Mutational analysis of a minibinder against a phage head completion protein

The target was a phage head completion protein from Butyricimonas.

Target sequence: MGKINIGAFTDRITFLKAINSKGEMAQLHKQYVVLTTVFADVQVLPTNESIVEGNLIALEKIHVVTYTLPGVNTSCIIRWGSYDYNVSCIVHDKTRPFMELDAIKMLKDER

Starting binder sequence: SDLDGLSDEEILERVLDDLRLVLKAFRAGDYAAVRRRAAEMEERYPEAEVAKIDLRHVRIILAEAARRQ

Predicted complex (target, then binder):
């Protein structure tokens, strides 16, 4: 909220948006197009273990603060380093052109 | 221009490197350097080259620097 520090925007991230397959094969192939690349403040969130049955699954979550960007919604993914993250929520600052996002790391099989 | 012969990826890297320096100057409170470097970026990267990077955030940084002077 009030502690947006653009000097901390030291992480390079890329927003991508899924597009529908044009083919008639009906096979599920997601294609992504790059929307933009920006600097942002990326924090890896501490995750609570939420697994029953004794198996711990801790999906990496990130909290991202960056500029409000047209076309970014929860259907986008964030590419940061070697990994992609599904955007799970977006909050826009009420008075300044910034937004905050939470995103959850994508597993390789989700591609 | 100075960008002739560079791939899109090389131009992106240069834009991001320059922007990193703008942000570093901003963090240090050196708002004169912010203004100078931002103006250099606006001259260095014509609109055809910036289609892949939205330089609007440079102007956001400029506005914040002006607010803090």
């Amino acid at each position: 909220m009030g502690k947006i520090n653009i000097g901390a925007f030291t992480d390079r991230i890329t927003f991508l948006k899924a597009i529908n397959s044009k083919g008639e094969m009906a096979q599920l192939h997601k294609q992504y197009v790059v929307l933009t690349t920006v600097f942002a403040d990326v924090q890896v969130l501490p995750t609570n273990e939420s697994i029953v049955e004794g198996n711990l699954i801790a999906l990496e979550k990130i909290h991202v603060v960056t500029y409000t960007l047209p076309g970014v919604n929860t259907s986008c993914i964030i590419r940061w380093g070697s990994y992609d993250y599904n955007v799970s929520c977006i909050v826009h600052d009420k008075t300044r052109p910034f937004m905050e996002l939470d995103a959850i790391k994508m597993l390789k099989d989700e591609r | 221009s100075d960008l002739d012969g560079l791939s899109d990826e090389e131009i992106l890297e240069r834009v991001l490197d320059d922007l990193r320096l703008v942000l570093k100057a901003f963090r240090a409170g050196d708002y004169a350097a912010v203004r100078r470097r931002a103006a250099e970026m606006e001259e260095r990267y014509p609109e055809a080259e910036v289609a892949k990077i939205d330089l609007r955030h440079v102007r956001i940084i400029l506005a914040e620097a002006a607010r803090r002077q």

All structures and changes in binding described here were predicted computationally, and none was observed in an experiment.

In round 1, the binder mutations L23V and I60W ranked lower than the starting sequence. L23, in helix 1, had rested against target F39, and I60, in helix 3, against target Y67, P97 and F98. The variant could not be placed reliably on the target, so its contacts were unknown. Valine may have been too short or tryptophan too bulky, but the two effects were not separated.

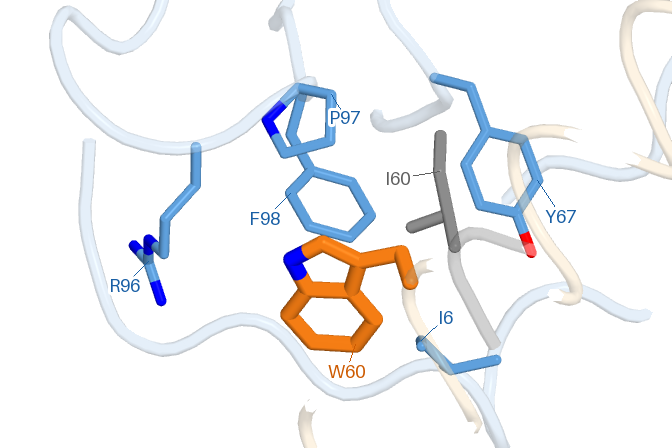
Binder mutation I60W, with the old side chain in gray, the new one in orange and target residues, including Y67, P97 and F98, in blue. Each close-up shows one of several predicted models, with close polar atoms joined by dashes; the description keeps to bonds found in a majority of the models.

Round 2 combined F26E with R56L and was disfavored by the calculation. Binder F26 had contacted target I6, and binder R56 had lain against target P70. No dependable complex emerged, although placing a carboxylate beside the nonpolar I6 was a plausible cost.

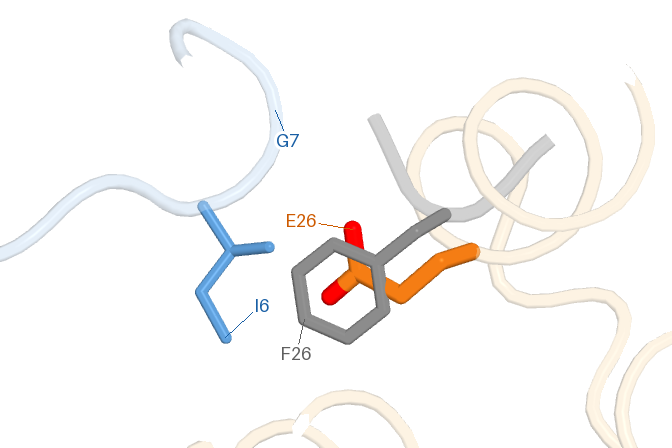
Binder mutation F26E beside target I6 and G7.

R20E and L23R, tested in round 3, were far inferior by the score. Both original helix 1 side chains had leaned on the ring of target F39. The variant's binding mode was uncertain. Arginine at position 23 may have brought charge into a hydrophobic contact, but the pair did not isolate that effect.

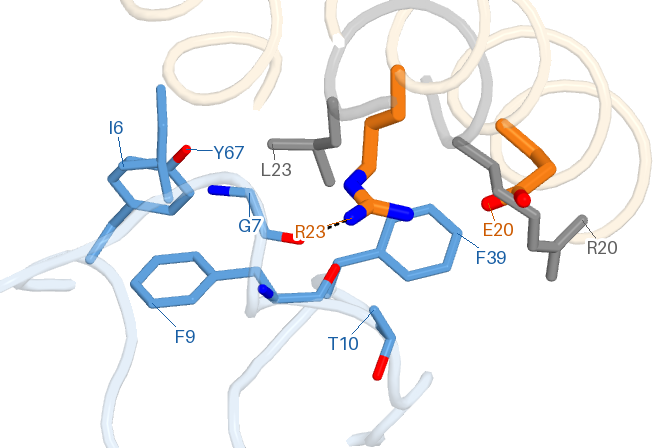
Binder mutations L23R and R20E, with target residues including F9, T10 and F39.

Round 4 introduced I61Y alone, which ranked lower. Binder I61, in helix 3, had only grazed target I6 and Y67. The tyrosine's contacts could not be established, but there may have been too little room for a large ring with a polar tip.

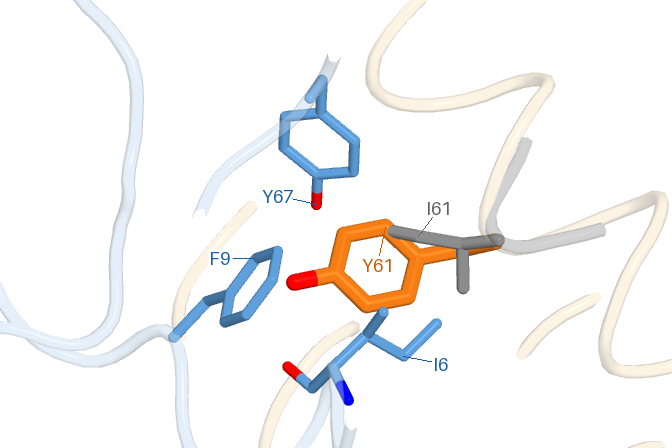
The I61Y variant overlaid on the parent's pose, near target I6, F9 and Y67.

In round 5, the calculation strongly disfavored I61A with R68Q. Binder R68 had made no persistent target contact, and the variant had no well-defined placement. The marginal contacts of I61 did not account for so large a decline. Together with round 4, the result suggested that a medium-sized aliphatic residue suited position 61, perhaps by supporting the binder's fold, although R68Q could have contributed.

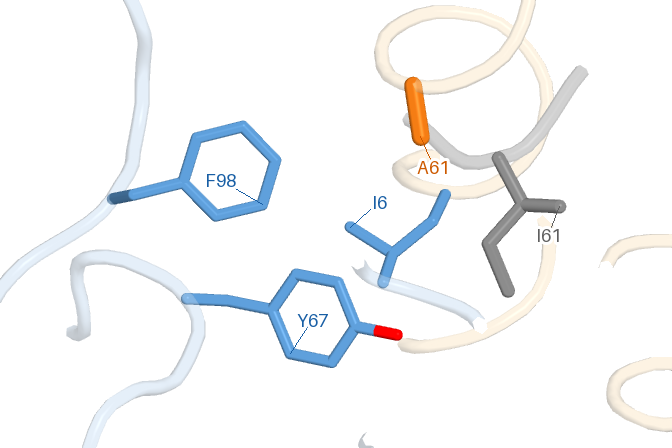
Binder mutation I61A superimposed on the parent's pose, with target I6, Y67 and F98.

The round 6 pair, L19M and I60Y, was inferior by the score. Binder L19 had been among the helix 1 residues covering target F39, and no trustworthy arrangement was found for the variant. As in round 1, an aromatic residue at position 60 may have fitted poorly against target Y67, P97 and F98, though the more flexible methionine was also a possible cause.

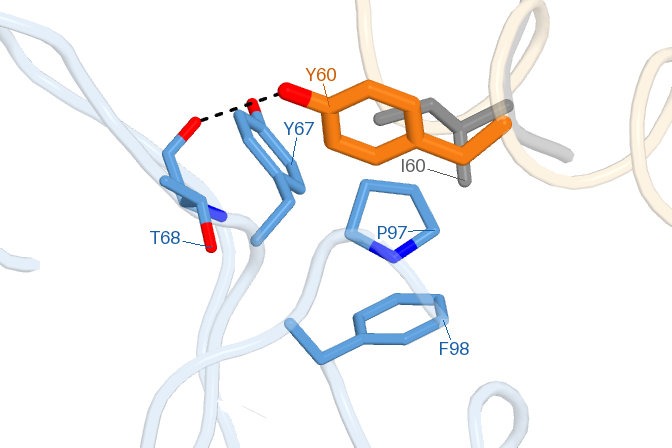
Binder mutation I60Y among target Y67, T68, P97 and F98.

Round 7 tested E13Q with R20V, and the variant ranked lower. Binder E13 had formed a salt bridge with target R12, which neutral glutamine could not reproduce. Valine also lacked the long side chain with which binder R20 had reached target F39. Either loss could have mattered, and the new interface was too uncertain to interpret.

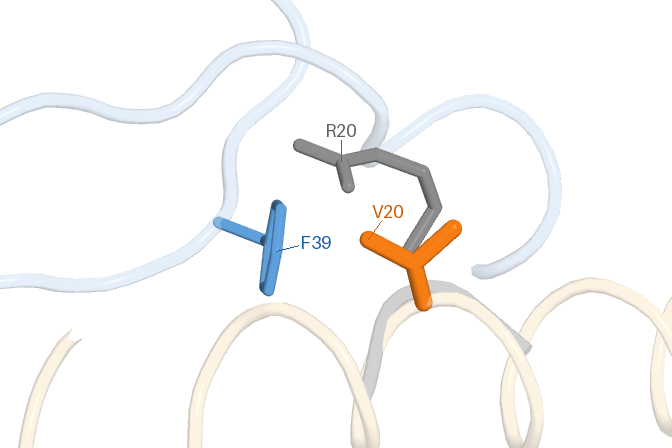
Binder mutation R20V next to target F39.

Y31R and R67A, in round 8, ranked far lower. Binder Y31, in helix 2, had no stable contact with the target, while binder R67 had sat near the similarly charged target R96. Removing that repulsion might have been expected to help, so the old contacts did not explain the result, and no reliable new ones were available. Loss of the tyrosine may have disturbed the binder's own packing.

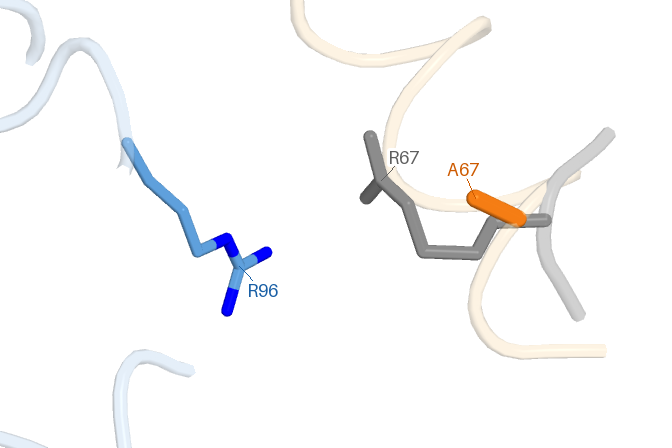
Binder mutation R67A overlaid on the parent's pose, near target R96.

Round 9 paired F26L with H57M and was disfavored. Binder H57, in helix 3, had fitted against target V38 and Y67, and binder F26 against target I6. The variant's position was unresolved. Each mutation replaced a flat ring with a nonaromatic chain, suggesting that hydrophobicity alone was insufficient at one or both sites.

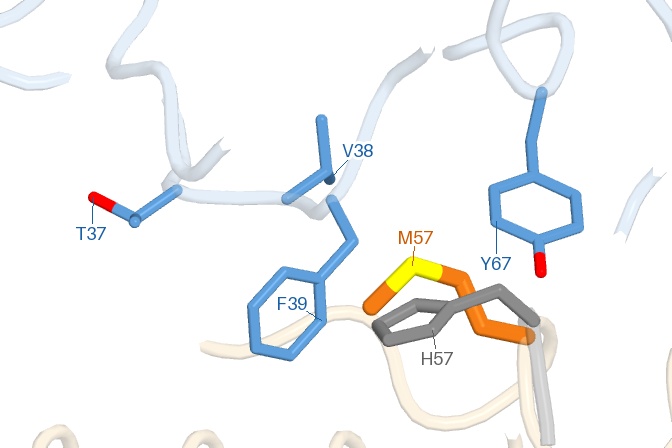
Binder mutation H57M with target T37, V38, F39 and Y67.

In round 10, E13Q on its own was inferior by the score. Glutamine kept roughly the size of glutamate while giving up its charge. Although the complex could not be modelled with confidence, this single change implied that the salt bridge to target R12 contributed to predicted binding.

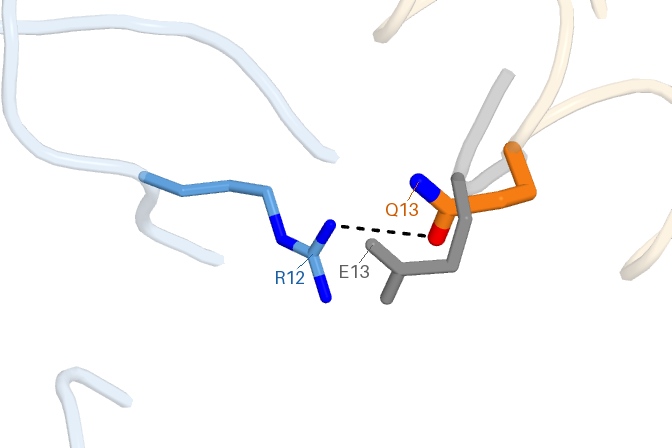
Binder mutation E13Q beside target R12.

P46G and D54P ranked lower in round 11. Binder P46 lay in a loop with no lasting target contact, and binder D54 had only brushed target T36 and L69. The variant gave no clear binding geometry. A backbone effect seemed plausible, since glycine could have loosened the loop and proline could have distorted helix 3.

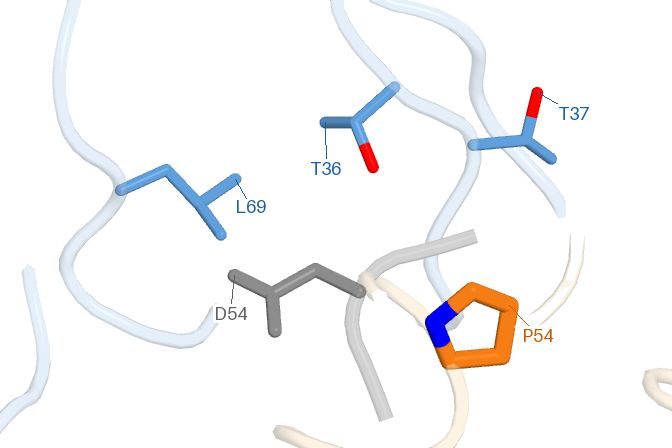
Binder mutation D54P superimposed on the parent's pose, with target T36, T37 and L69.

Round 12 made the single mutation F26I, which the calculation disfavored. Whether isoleucine preserved the contact with target I6 could not be determined. Glutamate, leucine and isoleucine at this position had now all appeared in lower-ranking variants, consistent with a need for the reach or flat face of phenylalanine, though only isoleucine was tested alone.

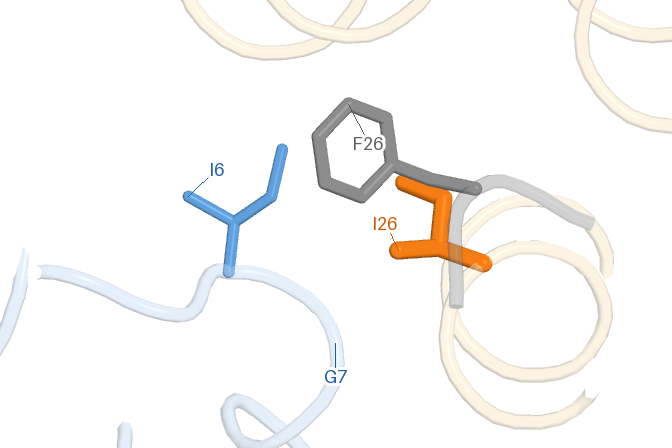
Binder mutation F26I near target I6 and G7.

L23F, in round 13, ranked lower than the starting design, which was still the parent sequence. Leucine had met target F39, and the variant could not be positioned with any certainty. Because phenylalanine was also hydrophobic, the loss suggested a requirement for leucine's size and shape, in keeping with the earlier valine and arginine variants.

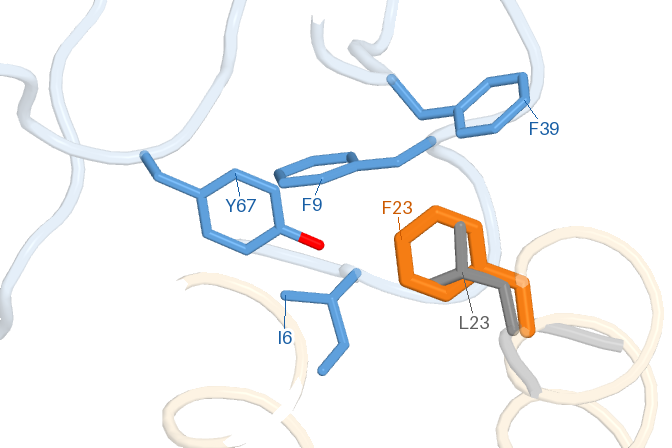
The L23F variant overlaid on the parent's pose, with target I6, F9, F39 and Y67.

Round 14 introduced A48S, which was far superior by the score and was carried forward in the new parent sequence. Neither alanine nor serine at this binder loop position made a consistent target contact, so the contacts did not explain the gain. The hydroxyl may have stabilized the loop and helped orient the helices, but this remained conjecture.

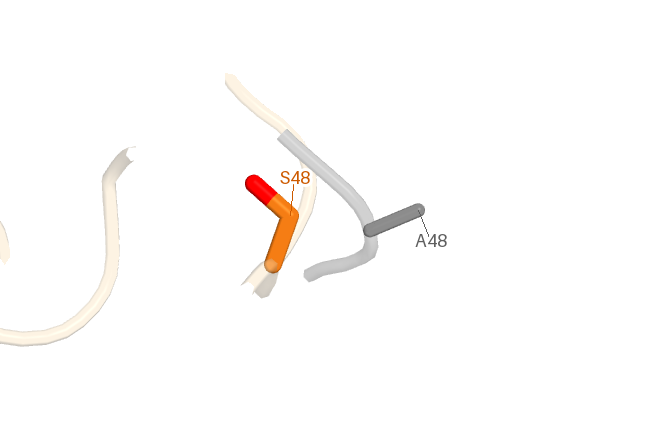
Binder mutation A48S, with the old binder overlaid on the new pose and no target residue near enough to be drawn.

In round 15, L23F and I60N ranked far below the new parent sequence. The mutations affected binder contacts with target F39 and with target Y67, P97 and F98, respectively, and no credible complex was obtained. L23F had already been disfavored alone. A polar amide facing those three rings probably added a penalty, although I60N was not tested separately.

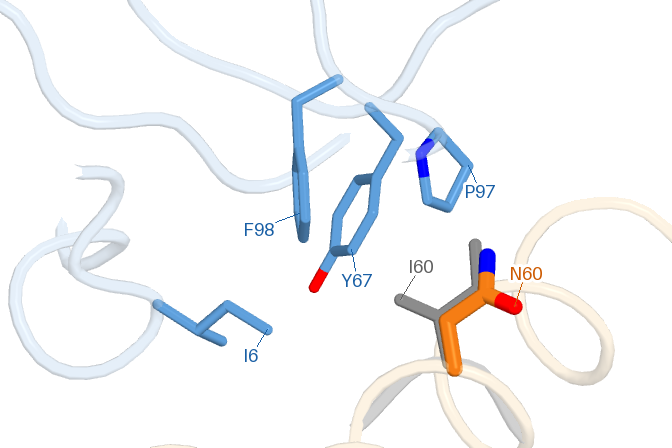
Binder mutation I60N superimposed on the parent's pose, with target I6, Y67, P97 and F98.

Round 16 combined R20E with D54Q and was favored by the calculation, so both mutations joined A48S in the parent sequence. Binder R20 had lain against target F39 while holding its positive charge close to target R12. E20 kept the F39 contact and replaced the likely repulsion with a salt bridge. Binder D54 had only skimmed target T37, whereas the longer Q54 formed hydrogen bonds to target T36 and the backbone of T37. Elsewhere, binder D17 gained a salt bridge to target R12, and binder I53 settled against target T36.

Both mutations made chemical sense, and neither could be credited alone. The result did suggest that L23R had been the main liability in round 3, although that variant also lacked A48S and D54Q.

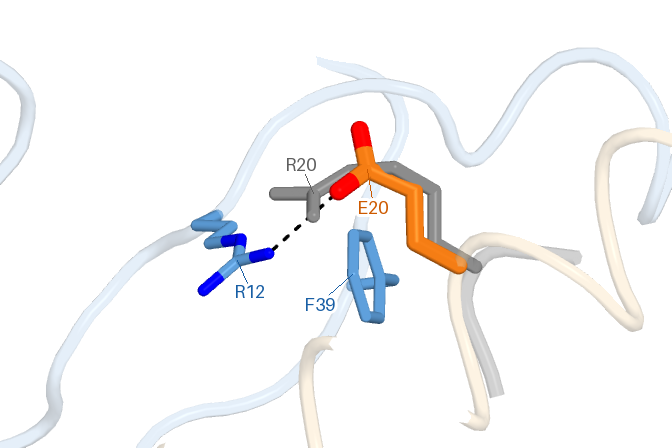
Binder mutation R20E with target R12 and F39.

L23W and H57I, in round 17, were inferior to the parent sequence by the score. Where leucine had contacted target F39, W23 lay against target I6, G7, F9 and T10 and formed a hydrogen bond to the I6 backbone. Binder I57 retained the contacts with target V38 and Y67 and added L69, and binder I61 engaged target Y67. However, binder D17 and E20 lost their salt bridges to target R12, and binder F26 lost contact with target G7. The bulky indole may have shifted helix 1, giving up interactions worth more than the added packing, though a cost from H57I could not be excluded.

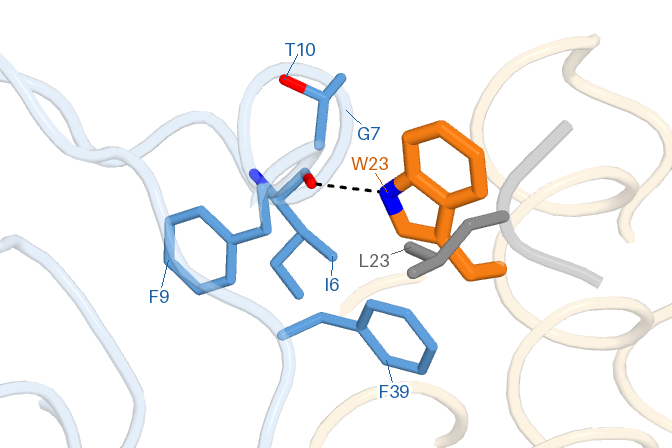
Binder mutation L23W among target I6, G7, F9, T10 and F39.

Round 18 tested D2E with R67A and ranked about level with the parent sequence, which was retained. Binder position 2, in a loop, had no regular target contact with either side chain. Alanine at position 67 removed the positive charge near target R96 without evident benefit, suggesting that this repulsion mattered little. It also pointed to Y31R as the likelier cause of the decline in round 8, allowing for the different parent sequence.

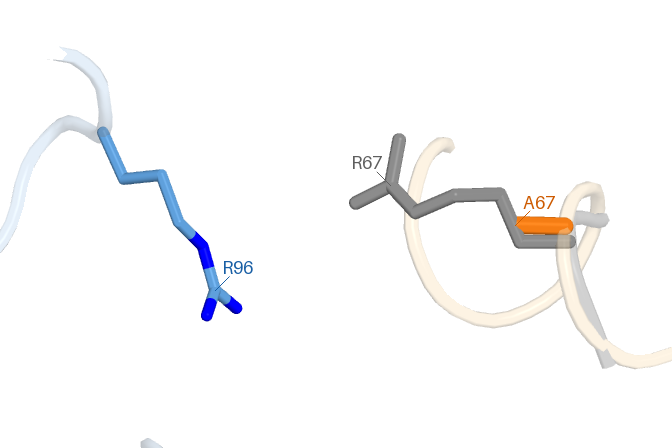
Binder mutation R67A near target R96.

The best design was that of round 16, which carried R20E, A48S and D54Q. It ranked far higher than the starting sequence, and its interface was predicted with confidence.

Final binder sequence: SDLDGLSDEEILERVLDDLELVLKAFRAGDYAAVRRRAAEMEERYPESEVAKIQLRHVRIILAEAARRQ

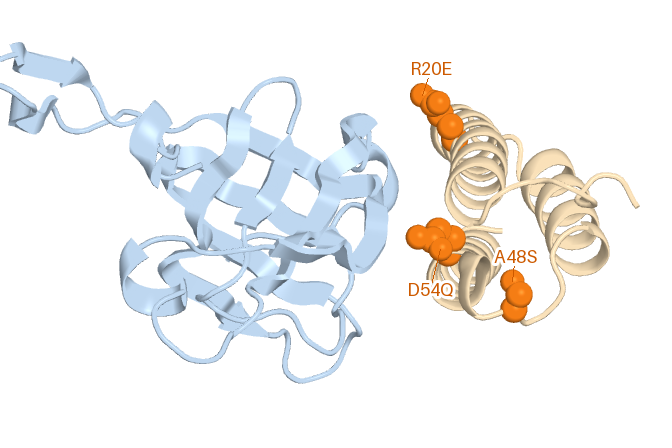
The whole final complex, with the target in pale blue, the binder in pale orange and the side chains changed by R20E, A48S and D54Q as orange spheres.

Overall, the predictions favored a binder that placed acidic residues beside a closely fitted hydrophobic surface. On helix 1, binder E13, D17 and E20 paired with target R12, while binder L16, L19 and L23, together with E20, covered target F39. Binder F26 and R27 met the target segment containing I6, G7 and T10. Single mutations supported a negative charge at position 13, leucine at 23 and phenylalanine at 26.

On helix 3, the favored design presented I53 and the hydrogen-bonding Q54 to the target strand at T36 and T37, H57 to target V38 and Y67, the aliphatic I60 to target Y67, P97 and F98, and E64 to target I6. Outside the main contacts, the calculation preferred isoleucine to tyrosine at binder position 61 and strongly preferred serine to alanine at 48. The predictions argued against neutralizing binder E13, enlarging L23 or removing the ring of F26. More tentatively, because the evidence came from paired mutations, they also argued against aromatic or polar residues at position 60, proline at 54, arginine at 31 and positive charge near target R12.